**Target:** hydrogenase maturation factor HypA, from Actinomycetota (possibly one domain of it).

Target sequence: MHELGLTQSILDIAVEHAVKNGAAKISQVNVKAGEMTAIVEDSMQFFFEYLAGDTIAAGAQLVIEHVPIVIRCLQCGKESEVEQLDIYTCPHCGEHAVELVSGREFFVDSIEVE

Starting binder, a nanobody, numbered like the target sequentially along the chain: QVQLQESGGGLVQAGGSLRLSCAASGNTSSISEMGWYRQAPGKERELVASITRSGTTYYADSVKGRFTISRDNAKNTVYLQMNSLKPEDTAVYYCAALEIRRRLGGGVELQFDEYWGQGTQVTVSS

The two are predicted to dock like this:
């Protein structure tokens, strides 16, 4: 729901990195976003174009890799992809003792510059 | 933790104006965005307007030119000035805040939390 502020933070990080490396223009920003973040990609794409126009990222492509929710069972050790945060039972052995492996990530993975 | 308190809702005739206020309290140092959302009966909650810490604003097309978001950083308060109100603006209006923190060791990974007020009713009669 807060894609304006999230996208602004991503853009700020991308611009900071590009400037530190002497780049004059960003052509692409690659982001990893965990499914637990509930980020709406279409909204983030819209706000990226909206915010980037006054920066060295004007016209850059935003690429979002969605990271699935993966749990690991503390009983049997197996990892499983799940669709929802609020119900975690090991689909292999039925135990409720699980830990989160992935799905909360939100970060700039890389940028492409000119 | 952040707590949000809305005020200023009410009943107004079409063409009228209201000003909503949302005061943030608690640990507000990492609030990066505050905004207003609304939900009419039987509809999904929608973004109305938001403002970032740096002052960048966004408005939904349905309110652009009629509503103005502003903030007072000293008071950790955002305002929504709503002019030329229409019956279609009738909804519960929610204040929302986004807290963002950068993790050490890279400056690339973010943690964020969303906070919501209890909502304030705005009713625009025709």
């Amino acid at each position: 729901m807060h894609e304006l502020g999230l996208t602004q933070s991503i853009l700020d990080i991308a611009v900071e990195h590009a400037v530190k490396n002497g780049a004059a223009k960003i052509s692409q920003v690659n982001v990893k976003a965990g499914e637990m973040t509930a980020i709406v990609e279409d909204s983030m794409q819209f706000f990226f174009e909206y915010l980037a126009g006054d920066t060295i990222a004007a016209g850059a492509q935003l690429v979002i890799e969605h990271v699935p929710i993966v749990i690991r069972c503390l009983q049997c050790g197996k990892e499983s992809e799940v669709e929802q945060l609020d119900i975690y039972t090991c689909p292999h052995c039925g135990e409720h003792a699980v830990e989160l492996v992935s799905g909360r990530e939100f970060f700039v993975d890389s940028i492409e510059v000119e | 933790q952040v707590q949000l308190q809305e005020s200023g809702g009410g009943l107004v005739q079409a063409g009228g104006s209201l000003r909503l206020s949302c005061a943030a309290s608690g640990n507000t140092s990492s609030i990066s965005e505050m905004g207003w959302y609304r939900q009419a009966p039987g509809k999904e909650r929608e973004l109305v307007a938001s403002i970032t810490r740096s002052g960048t604003t966004y408005y939904a097309d349905s309110v652009k030119g009629r509503f103005t978001i502003s903030r007072d950083n000293a008071k950790n308060t955002v305002y929504l000035q709503m002019n030329s109100l229409k019956p279609e603006d009738t909804a519960v209006y929610y204040c929302a805040a986004l807290e963002i923190r950068r993790r050490l060791g890279g400056g690339v990974e973010l943690q964020f939390d969303e906070y919501w007020g209890q909502g304030t009713q705005v009713t625009v009669s025709s």

Every structure and every effect on binding described here was computed, and none was measured in a laboratory.

## Round 1: Tyr58→Asp, Ile100→Val, Arg102→Ala

Each round altered the template, meaning the best design so far, which here was the starting binder. Within the binder, the combined Tyr58→Asp, Ile100→Val and Arg102→Ala change was predicted to decrease affinity for the target by a large margin, so the template stayed as it was. In the template, Tyr58 in CDR2 lay against the target's Phe46, Phe47 and Tyr50. In CDR3, Ile100 touched the target's Leu6, while Arg102 contacted Ile13 and formed a salt bridge with Glu16. The altered binder could not be placed reliably, so its new contacts cannot be read. Alanine has no charge to keep that salt bridge, which may be part of the reason, but the three changes were not separated.

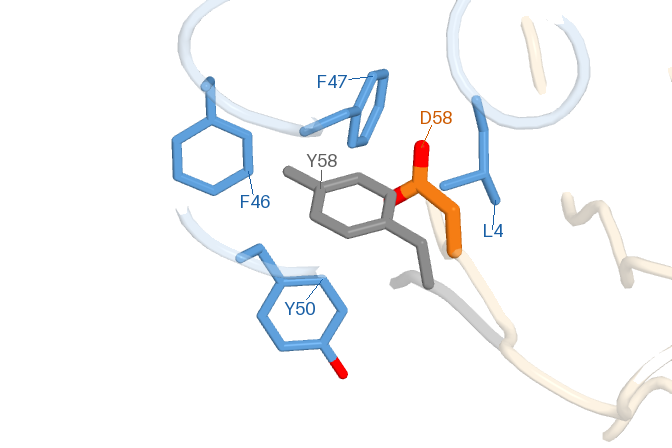
Close-up of Tyr58→Asp, with the old side chain in gray, the new one in orange and the target's Leu4, Phe46, Phe47 and Tyr50 in blue. Throughout, dashed lines are the polar contacts of just the one model drawn; the text goes by what most predictions agree on, which may be fewer bonds.

## Round 2: Thr57→Ile, Leu98→Ala, Glu109→Tyr

With Thr57→Ile, Leu98→Ala and Glu109→Tyr in place, predicted binding fell, and the template was kept. Residue 57, in CDR2, held its backbone hydrogen bond to the target's Tyr50 whichever side chain it carried. In CDR3, Tyr109 kept Glu109's contact with the target's Phe107 and added Glu105. Leu98 had touched His2, Gly5 and Leu6 of the target, and Ala98 reached only His2. The likeliest inference is that alanine was too small to fill leucine's place, though the changes came as a set.

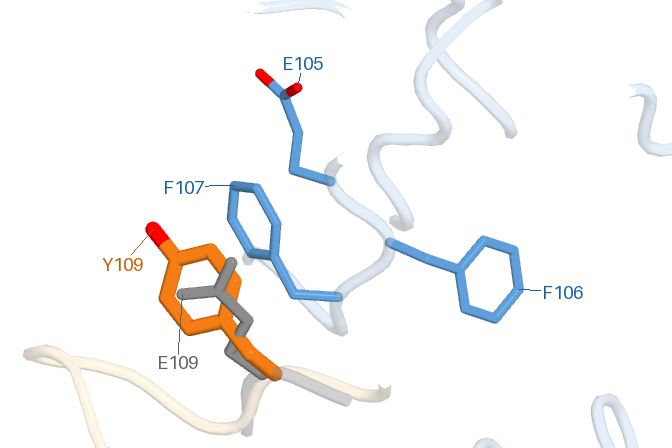
Close-up of Glu109→Tyr, with the target's Glu105, Phe106 and Phe107.

## Round 3: Leu98→Phe

Taken alone, the Leu98→Phe variant was predicted to bind the target far less tightly than the template, which did not change. This was a single change, so the loss belongs to it. Leu98 sat in CDR3 against the target's His2, Gly5 and Leu6. With Phe98 the model found no dependable placement for the binder. One inference is that the larger aromatic ring did not fit where leucine had.

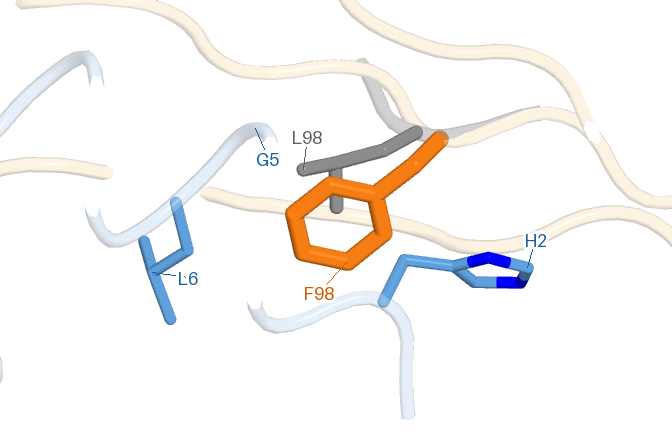
Close-up of Leu98→Phe, with the target's His2, Gly5 and Leu6.

## Round 4: Leu98→Tyr, Val108→Asp

Given Leu98→Tyr and Val108→Asp, the binder was expected to bind the target worse, and the template carried on unaltered. Tyr98 kept the contact with the target's His2 but lost Gly5 and Leu6. Val108, also in CDR3, had made only slight contact with the target. Asp108 made more, touching Ile13 and His17 and hydrogen-bonding to His17. The new bond evidently did not make up for the rest. Perhaps the polar, bulkier tyrosine suited the place of Leu98 poorly, but the pair was not separated.

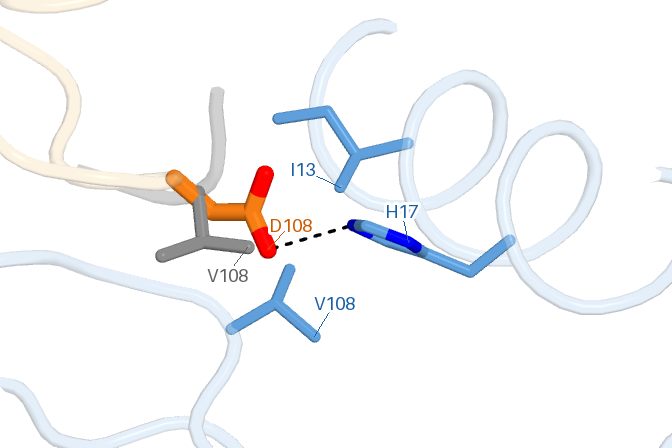
Close-up of Val108→Asp, with the target's Ile13, His17 and Val108.

## Round 5: Tyr58→Trp, Arg102→Val, Gly107→Phe

Predicted change in binding for Tyr58→Trp, Arg102→Val and Gly107→Phe: a large decrease. The template stood. Tyr58 had rested on the target's Phe46, Phe47 and Tyr50, and Arg102 had paired with Glu16 while touching Ile13. Gly107, in CDR3, had only grazed Ile13. No trustworthy placement came out for the new version, so its contacts are unknown. Valine, like alanine in Round 1, cannot form a salt bridge, which is a plausible contributor among three untested separately.

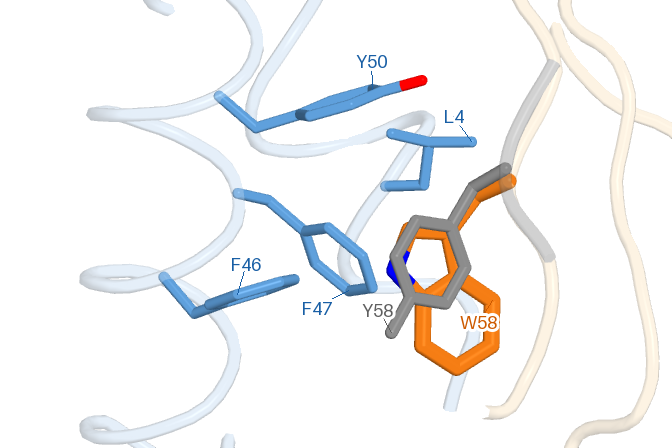
Close-up of Tyr58→Trp, with the target's Leu4, Phe46, Phe47 and Tyr50.

## Round 6: Thr52→Ile, Phe112→Trp

Within the binder, the joint Thr52→Ile and Phe112→Trp change was predicted to increase affinity for the target, and this version became the new template. In CDR2, Thr52 had touched only the target's Leu4, whereas Ile52 touched Leu4 and Gln8. In CDR3, Trp112 kept Phe112's contacts with the target's Leu6, Thr37 and Phe106 and added Ile39. Nearby, Ile100 gained Gly5, and Leu110 gained Ser9 and Ile10. A fair inference is that larger hydrophobic side chains covered more of this largely nonpolar surface. How much each change contributed is unknown.

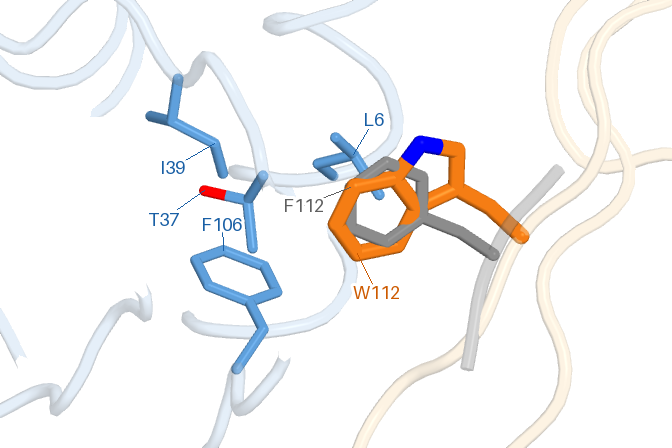
Close-up of Phe112→Trp, with the target's Leu6, Thr37, Ile39 and Phe106.

## Round 7: Thr57→Trp, Leu110→Phe, Trp112→Leu

With Thr57→Trp, Leu110→Phe and Trp112→Leu in place, predicted binding fell steeply, and the Round 6 template was retained. Leu110, in CDR3, had touched the target's Ser9, Ile10, Ile13 and Phe106 and shared a backbone-to-backbone hydrogen bond with Phe106. Trp112 had covered Leu6, Thr37, Ile39 and Phe106. The model gave no reliable placement for the new side chains. Leucine is smaller than tryptophan and may have left part of that surface uncovered, but any of the three could have done the damage.

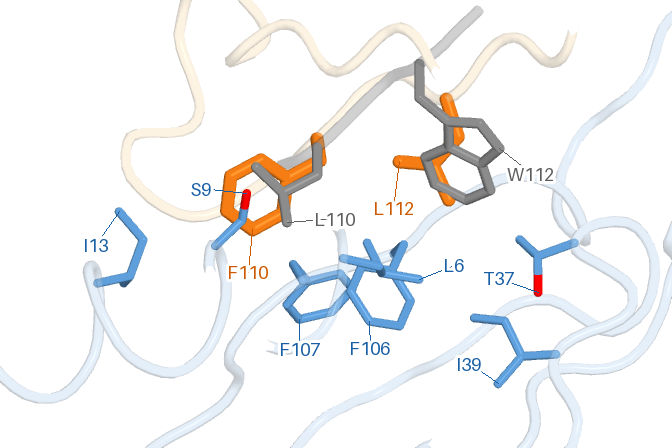
Close-up of Leu110→Phe and Trp112→Leu, with the target's Leu6, Ser9, Ile13, Thr37, Ile39, Phe106 and Phe107.

## Round 8: Ile52→Thr, Leu98→Met, Ile100→Val

Taken together, Ile52→Thr, Leu98→Met and Ile100→Val gave a variant predicted to bind the target less tightly than the template, which was kept. Thr52 still touched the target's Leu4 but lost Gln8. Met98 exchanged His2 for Met1 while keeping Gly5 and Leu6. Val100 made only faint contact with Gly5, Leu6 and Ser9, all of which Ile100 had touched firmly. Both Thr52 and Val100 are smaller than the isoleucines they replaced, which may explain the thinner contact. The share of each change remains open.

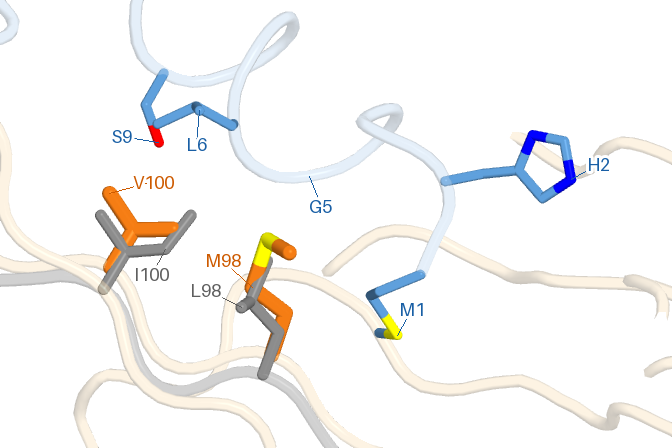
Close-up of Leu98→Met and Ile100→Val, with the target's Met1, His2, Gly5, Leu6 and Ser9.

## Round 9: Ser32→Ala, Glu114→Asp

Given Ser32→Ala and Glu114→Asp, the binder was expected to bind the target about equally well, so the template was not replaced. Residue 32, in CDR1, had no steady contact with the target before or after. Glu114, near the end of CDR3, had touched the target's His2. Asp114 kept that contact and added a hydrogen bond to His2, while Ile100 lost Gly5. Aspartate is shorter than glutamate but carries the same negative charge, which may be why so little changed.

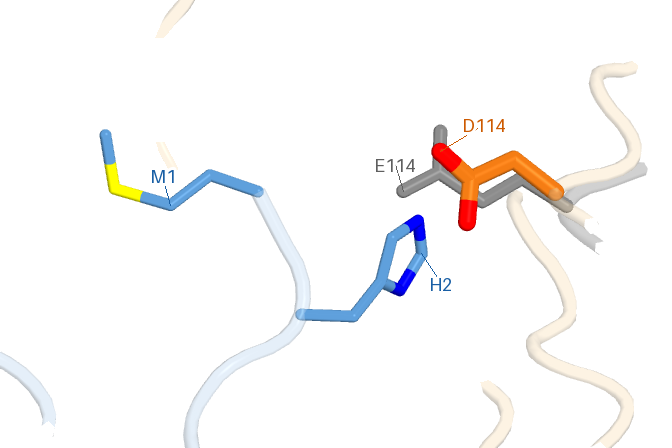
Close-up of Glu114→Asp, with the target's Met1 and His2.

## Round 10: Leu104→Tyr, Gly106→Asp, Gln111→Thr

Predicted change in binding for Leu104→Tyr, Gly106→Asp and Gln111→Thr: an increase. All three were carried into a new template. None of these CDR3 positions had a steady contact with the target, either before or after. Elsewhere, the framework residue Trp116 gained the target's Met1, while Ile100 lost Ser9. These small shifts do not explain the gain, nor do they show which change mattered.

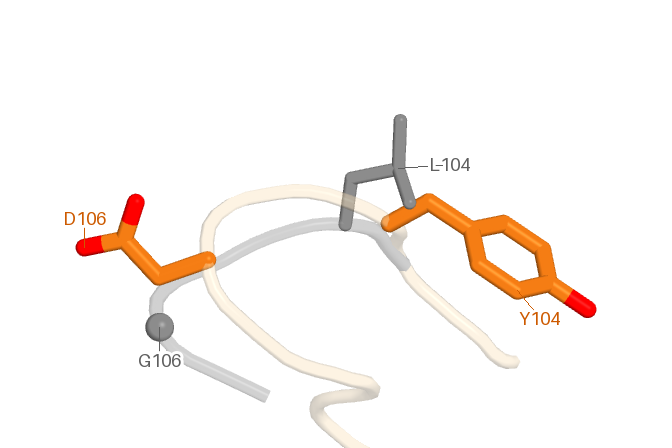
Close-up of Leu104→Tyr and Gly106→Asp, where no target residue is close enough to be drawn.

## Round 11: Glu33→Val, Ile52→Tyr

Within the binder, the paired Glu33→Val and Ile52→Tyr change was predicted to decrease affinity for the target, and the template was left alone. Glu33, in CDR1, had used its side chain to hydrogen-bond to the backbone of the target's Gly5. Val33 only brushed Gly5. Tyr52 gained a contact with Gly5 and a hydrogen bond to the backbone of Leu4, yet residue 57 lost its backbone bond to Tyr50. Valine has no polar group to replace glutamate's bond, a likely but unproven part of the loss.

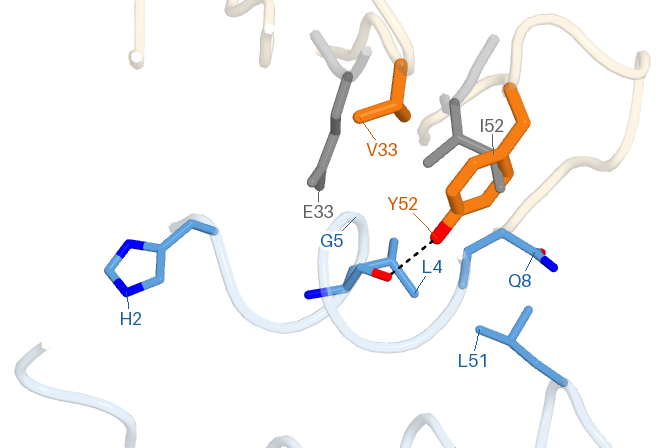
Close-up of Ile52→Tyr and Glu33→Val, with the target's His2, Leu4, Gly5, Gln8 and Leu51.

## Round 12: Glu114→Arg

With Glu114→Arg in place, predicted binding stayed about level, and the template was unchanged. Glu114 had touched the target's Met1 and His2. Arg114 kept only His2, and Trp116 let go of Met1. Since this single change reversed the charge at little predicted cost, the inference is that charge at position 114 counted for little.

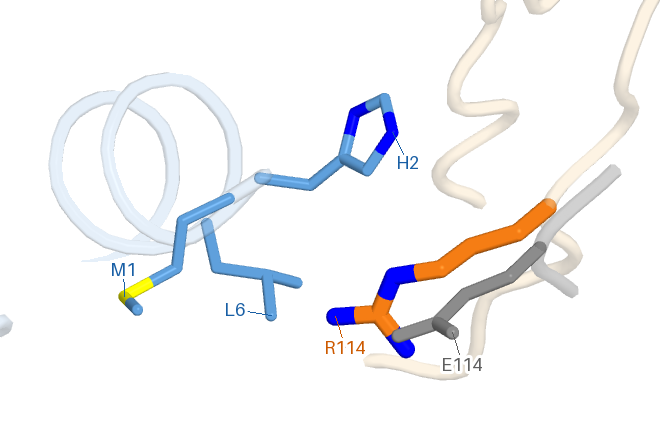
Close-up of Glu114→Arg, with the target's Met1, His2 and Leu6.

## Round 13: Thr56→Val, Arg102→Asn, Leu110→Met

Taken as a set, Thr56→Val, Arg102→Asn and Leu110→Met gave a variant predicted to bind the target less tightly than the template, which was kept. Residue 56, in CDR2, made only faint contact with the target's Tyr50 and Leu51 in both versions. Asn102 lost the contact with Ile13, the salt bridge with Glu16 and any steady hold on the target. Met110 kept the backbone bond to Phe106 but lost Ile13. Asparagine is shorter than arginine and uncharged, which could account for much of this, although the set was never split.

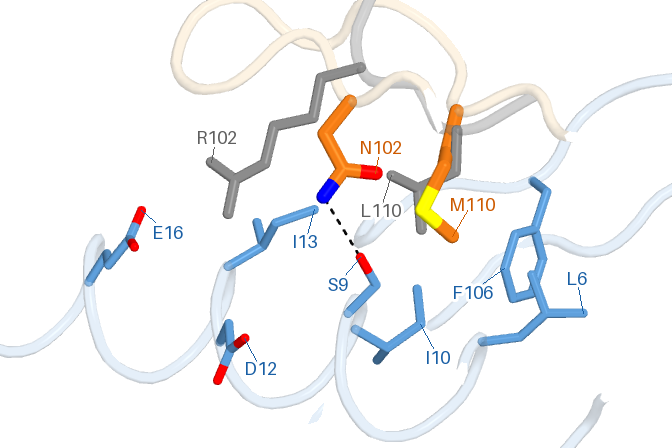
Close-up of Leu110→Met and Arg102→Asn, with the target's Leu6, Ser9, Ile10, Asp12, Ile13, Glu16 and Phe106.

## Round 14: Glu109→Pro

Given Glu109→Pro, the binder was expected to bind the target much worse, and the template held its place. The change stood alone, so the loss is its own. Glu109 had touched the target's Glu105 and Phe107, and Pro109 kept only Phe107. Nearby CDR3 residues also lost contacts: Ile100 with Gly5, Val108 with Ile13 and Leu110 with Ser9. Proline's ring stiffens the chain, which may have disturbed the loop around it.

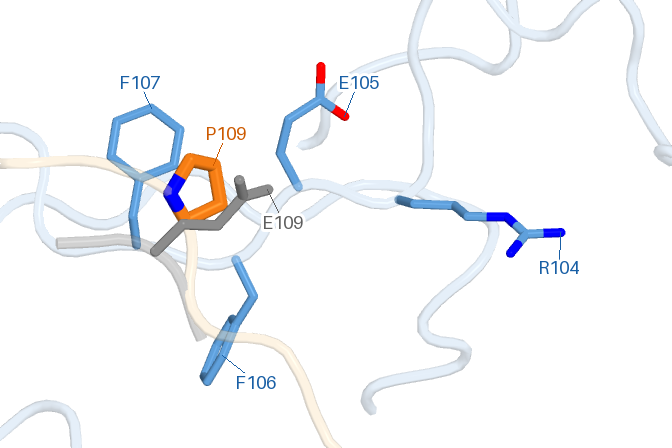
Close-up of Glu109→Pro, with the target's Arg104, Glu105, Phe106 and Phe107.

## Round 15: Tyr58→Asp

Predicted change in binding for Tyr58→Asp: an increase. The variant became the new template. The same change had been part of the losing set in Round 1, but here it was tested alone and on a different template. Asp58 kept the target's Phe47 and gave up Phe46 and Tyr50. Thr56 now touched Tyr50 and Leu51, while the backbone bond from residue 57 to Tyr50 was lost. Perhaps the smaller aspartate made room for Thr56, but the contacts do not fully explain the gain.

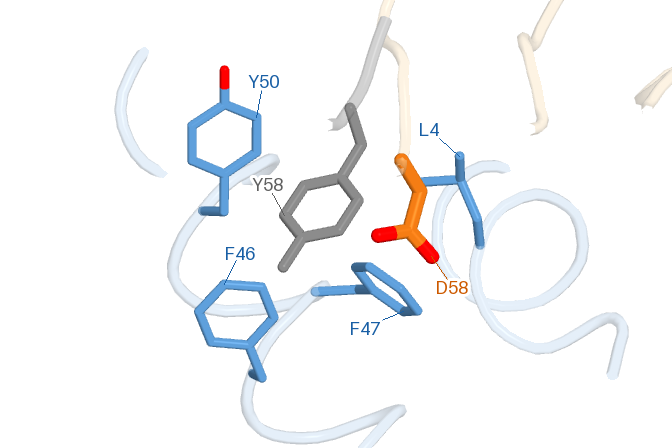
Close-up of Tyr58→Asp, with the target's Leu4, Phe46, Phe47 and Tyr50.

## Round 16: Ile52→Val

Within the binder, the Ile52→Val change was predicted to leave affinity for the target about the same, so the template was not replaced. Val52 kept the target's Leu4 but lost Gln8. Ser54, also in CDR2, formed a hydrogen bond to Gln8 instead. Valine is only slightly smaller than isoleucine and just as nonpolar, which fits the small effect.

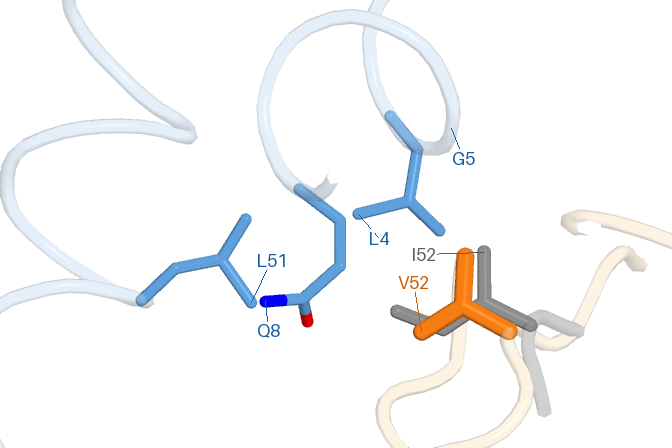
Close-up of Ile52→Val, with the target's Leu4, Gly5, Gln8 and Leu51.

## Round 17: Arg102→Tyr, Leu110→Met, Trp112→Thr

With Arg102→Tyr, Leu110→Met and Trp112→Thr in place, predicted binding fell sharply, and the template remained. Tyr102 kept Ile13 and gained a hydrogen bond to Ser9, but the salt bridge with Glu16 was gone. Met110 touched more of the target than Leu110 had. Trp112 had contacted His2, Leu6, Thr37 and Phe106 and hydrogen-bonded to His2, whereas Thr112 only skimmed Leu6. Threonine is far smaller than tryptophan, so the lost coverage there is a reasonable suspect, though not an isolated one.

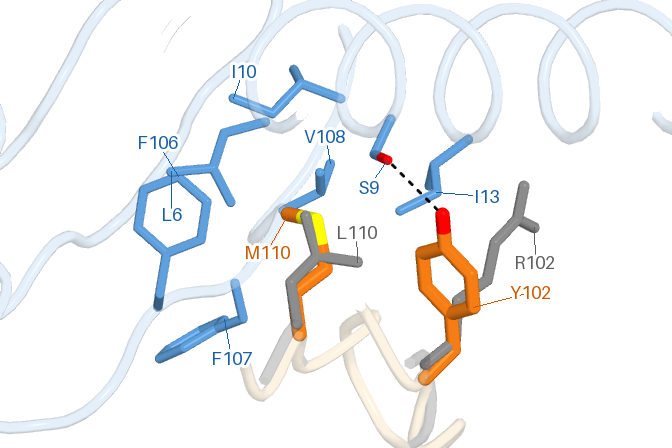
Close-up of Leu110→Met and Arg102→Tyr, with the target's Leu6, Ser9, Ile10, Ile13, Phe106, Phe107 and Val108.

## Round 18: Ile52→Thr, Asp58→Glu, Arg102→Gly

Taken together, Ile52→Thr, Asp58→Glu and Arg102→Gly gave a variant predicted to bind the target far less tightly than the template, which was kept. Thr52 lost Gln8, although Ser54 hydrogen-bonded to it. Glu58 only grazed Leu4 and Phe47. Gly102 barely met Ile13 and had no salt bridge with Glu16. Glycine has no side chain to reach either residue, a probable factor in a loss that the three changes share.

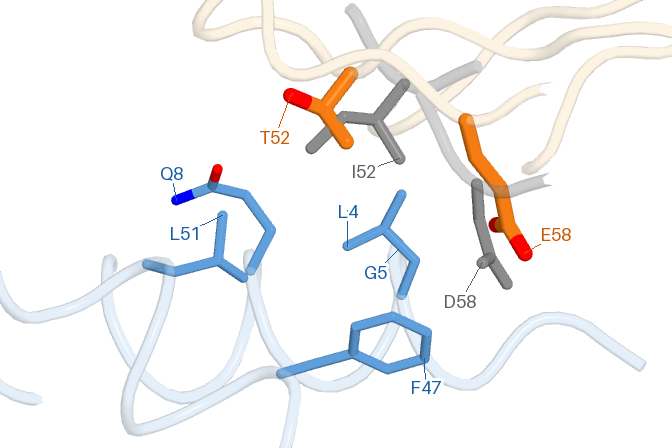
Close-up of Ile52→Thr and Asp58→Glu, with the target's Leu4, Gly5, Gln8, Phe47 and Leu51.

## The final design

The best design overall was the Round 15 template, predicted to bind far better than the starting binder. It carried Ile52, Asp58, Tyr104, Asp106, Thr111 and Trp112.

Final sequence: QVQLQESGGGLVQAGGSLRLSCAASGNTSSISEMGWYRQAPGKERELVASIIRSGTTDYADSVKGRFTISRDNAKNTVYLQMNSLKPEDTAVYYCAALEIRRRYGDGVELTWDEYWGQGTQVTVSS

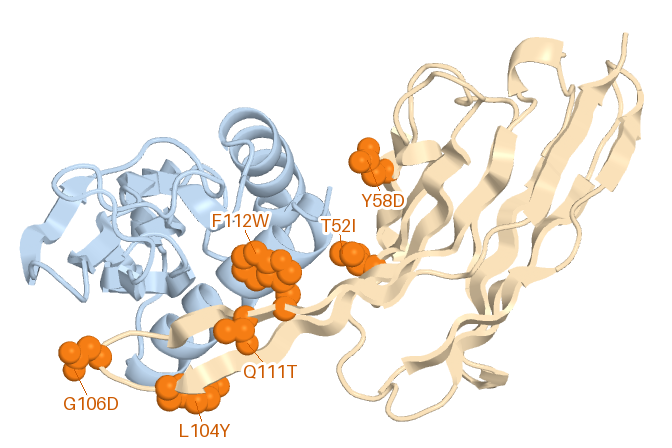
The whole final complex, with the target in pale blue, the binder in pale orange and the side chains that differ from the start as orange spheres.

## What this target wants from a binder

The predictions favored a mostly nonpolar CDR3 surface held in place by a few polar contacts. Position 98 favored leucine: phenylalanine alone was costly, and alanine, tyrosine and methionine appeared only in losing sets. Positions 100 and 110 did best with isoleucine and leucine, though their replacements were never tested alone. Position 112 favored a broad aromatic side chain, with tryptophan in the best design.

Arg102 deserves to be kept for its salt bridge with the target's Glu16. All five replacements came in losing sets, which is consistent evidence but not proof. Glu33, bonded to the backbone of the target's Gly5, carries the same advice with less support. At position 109, keep glutamate and avoid proline.

In CDR2, position 52 favored a nonpolar, branched side chain, either isoleucine or valine. Position 58 accepted aspartate in the later template, but the reason is unclear. Position 114 was tolerant, even of a reversed charge. Finally, the gain from positions 104, 106 and 111 is a reminder that residues without steady target contacts can still matter in the predictions.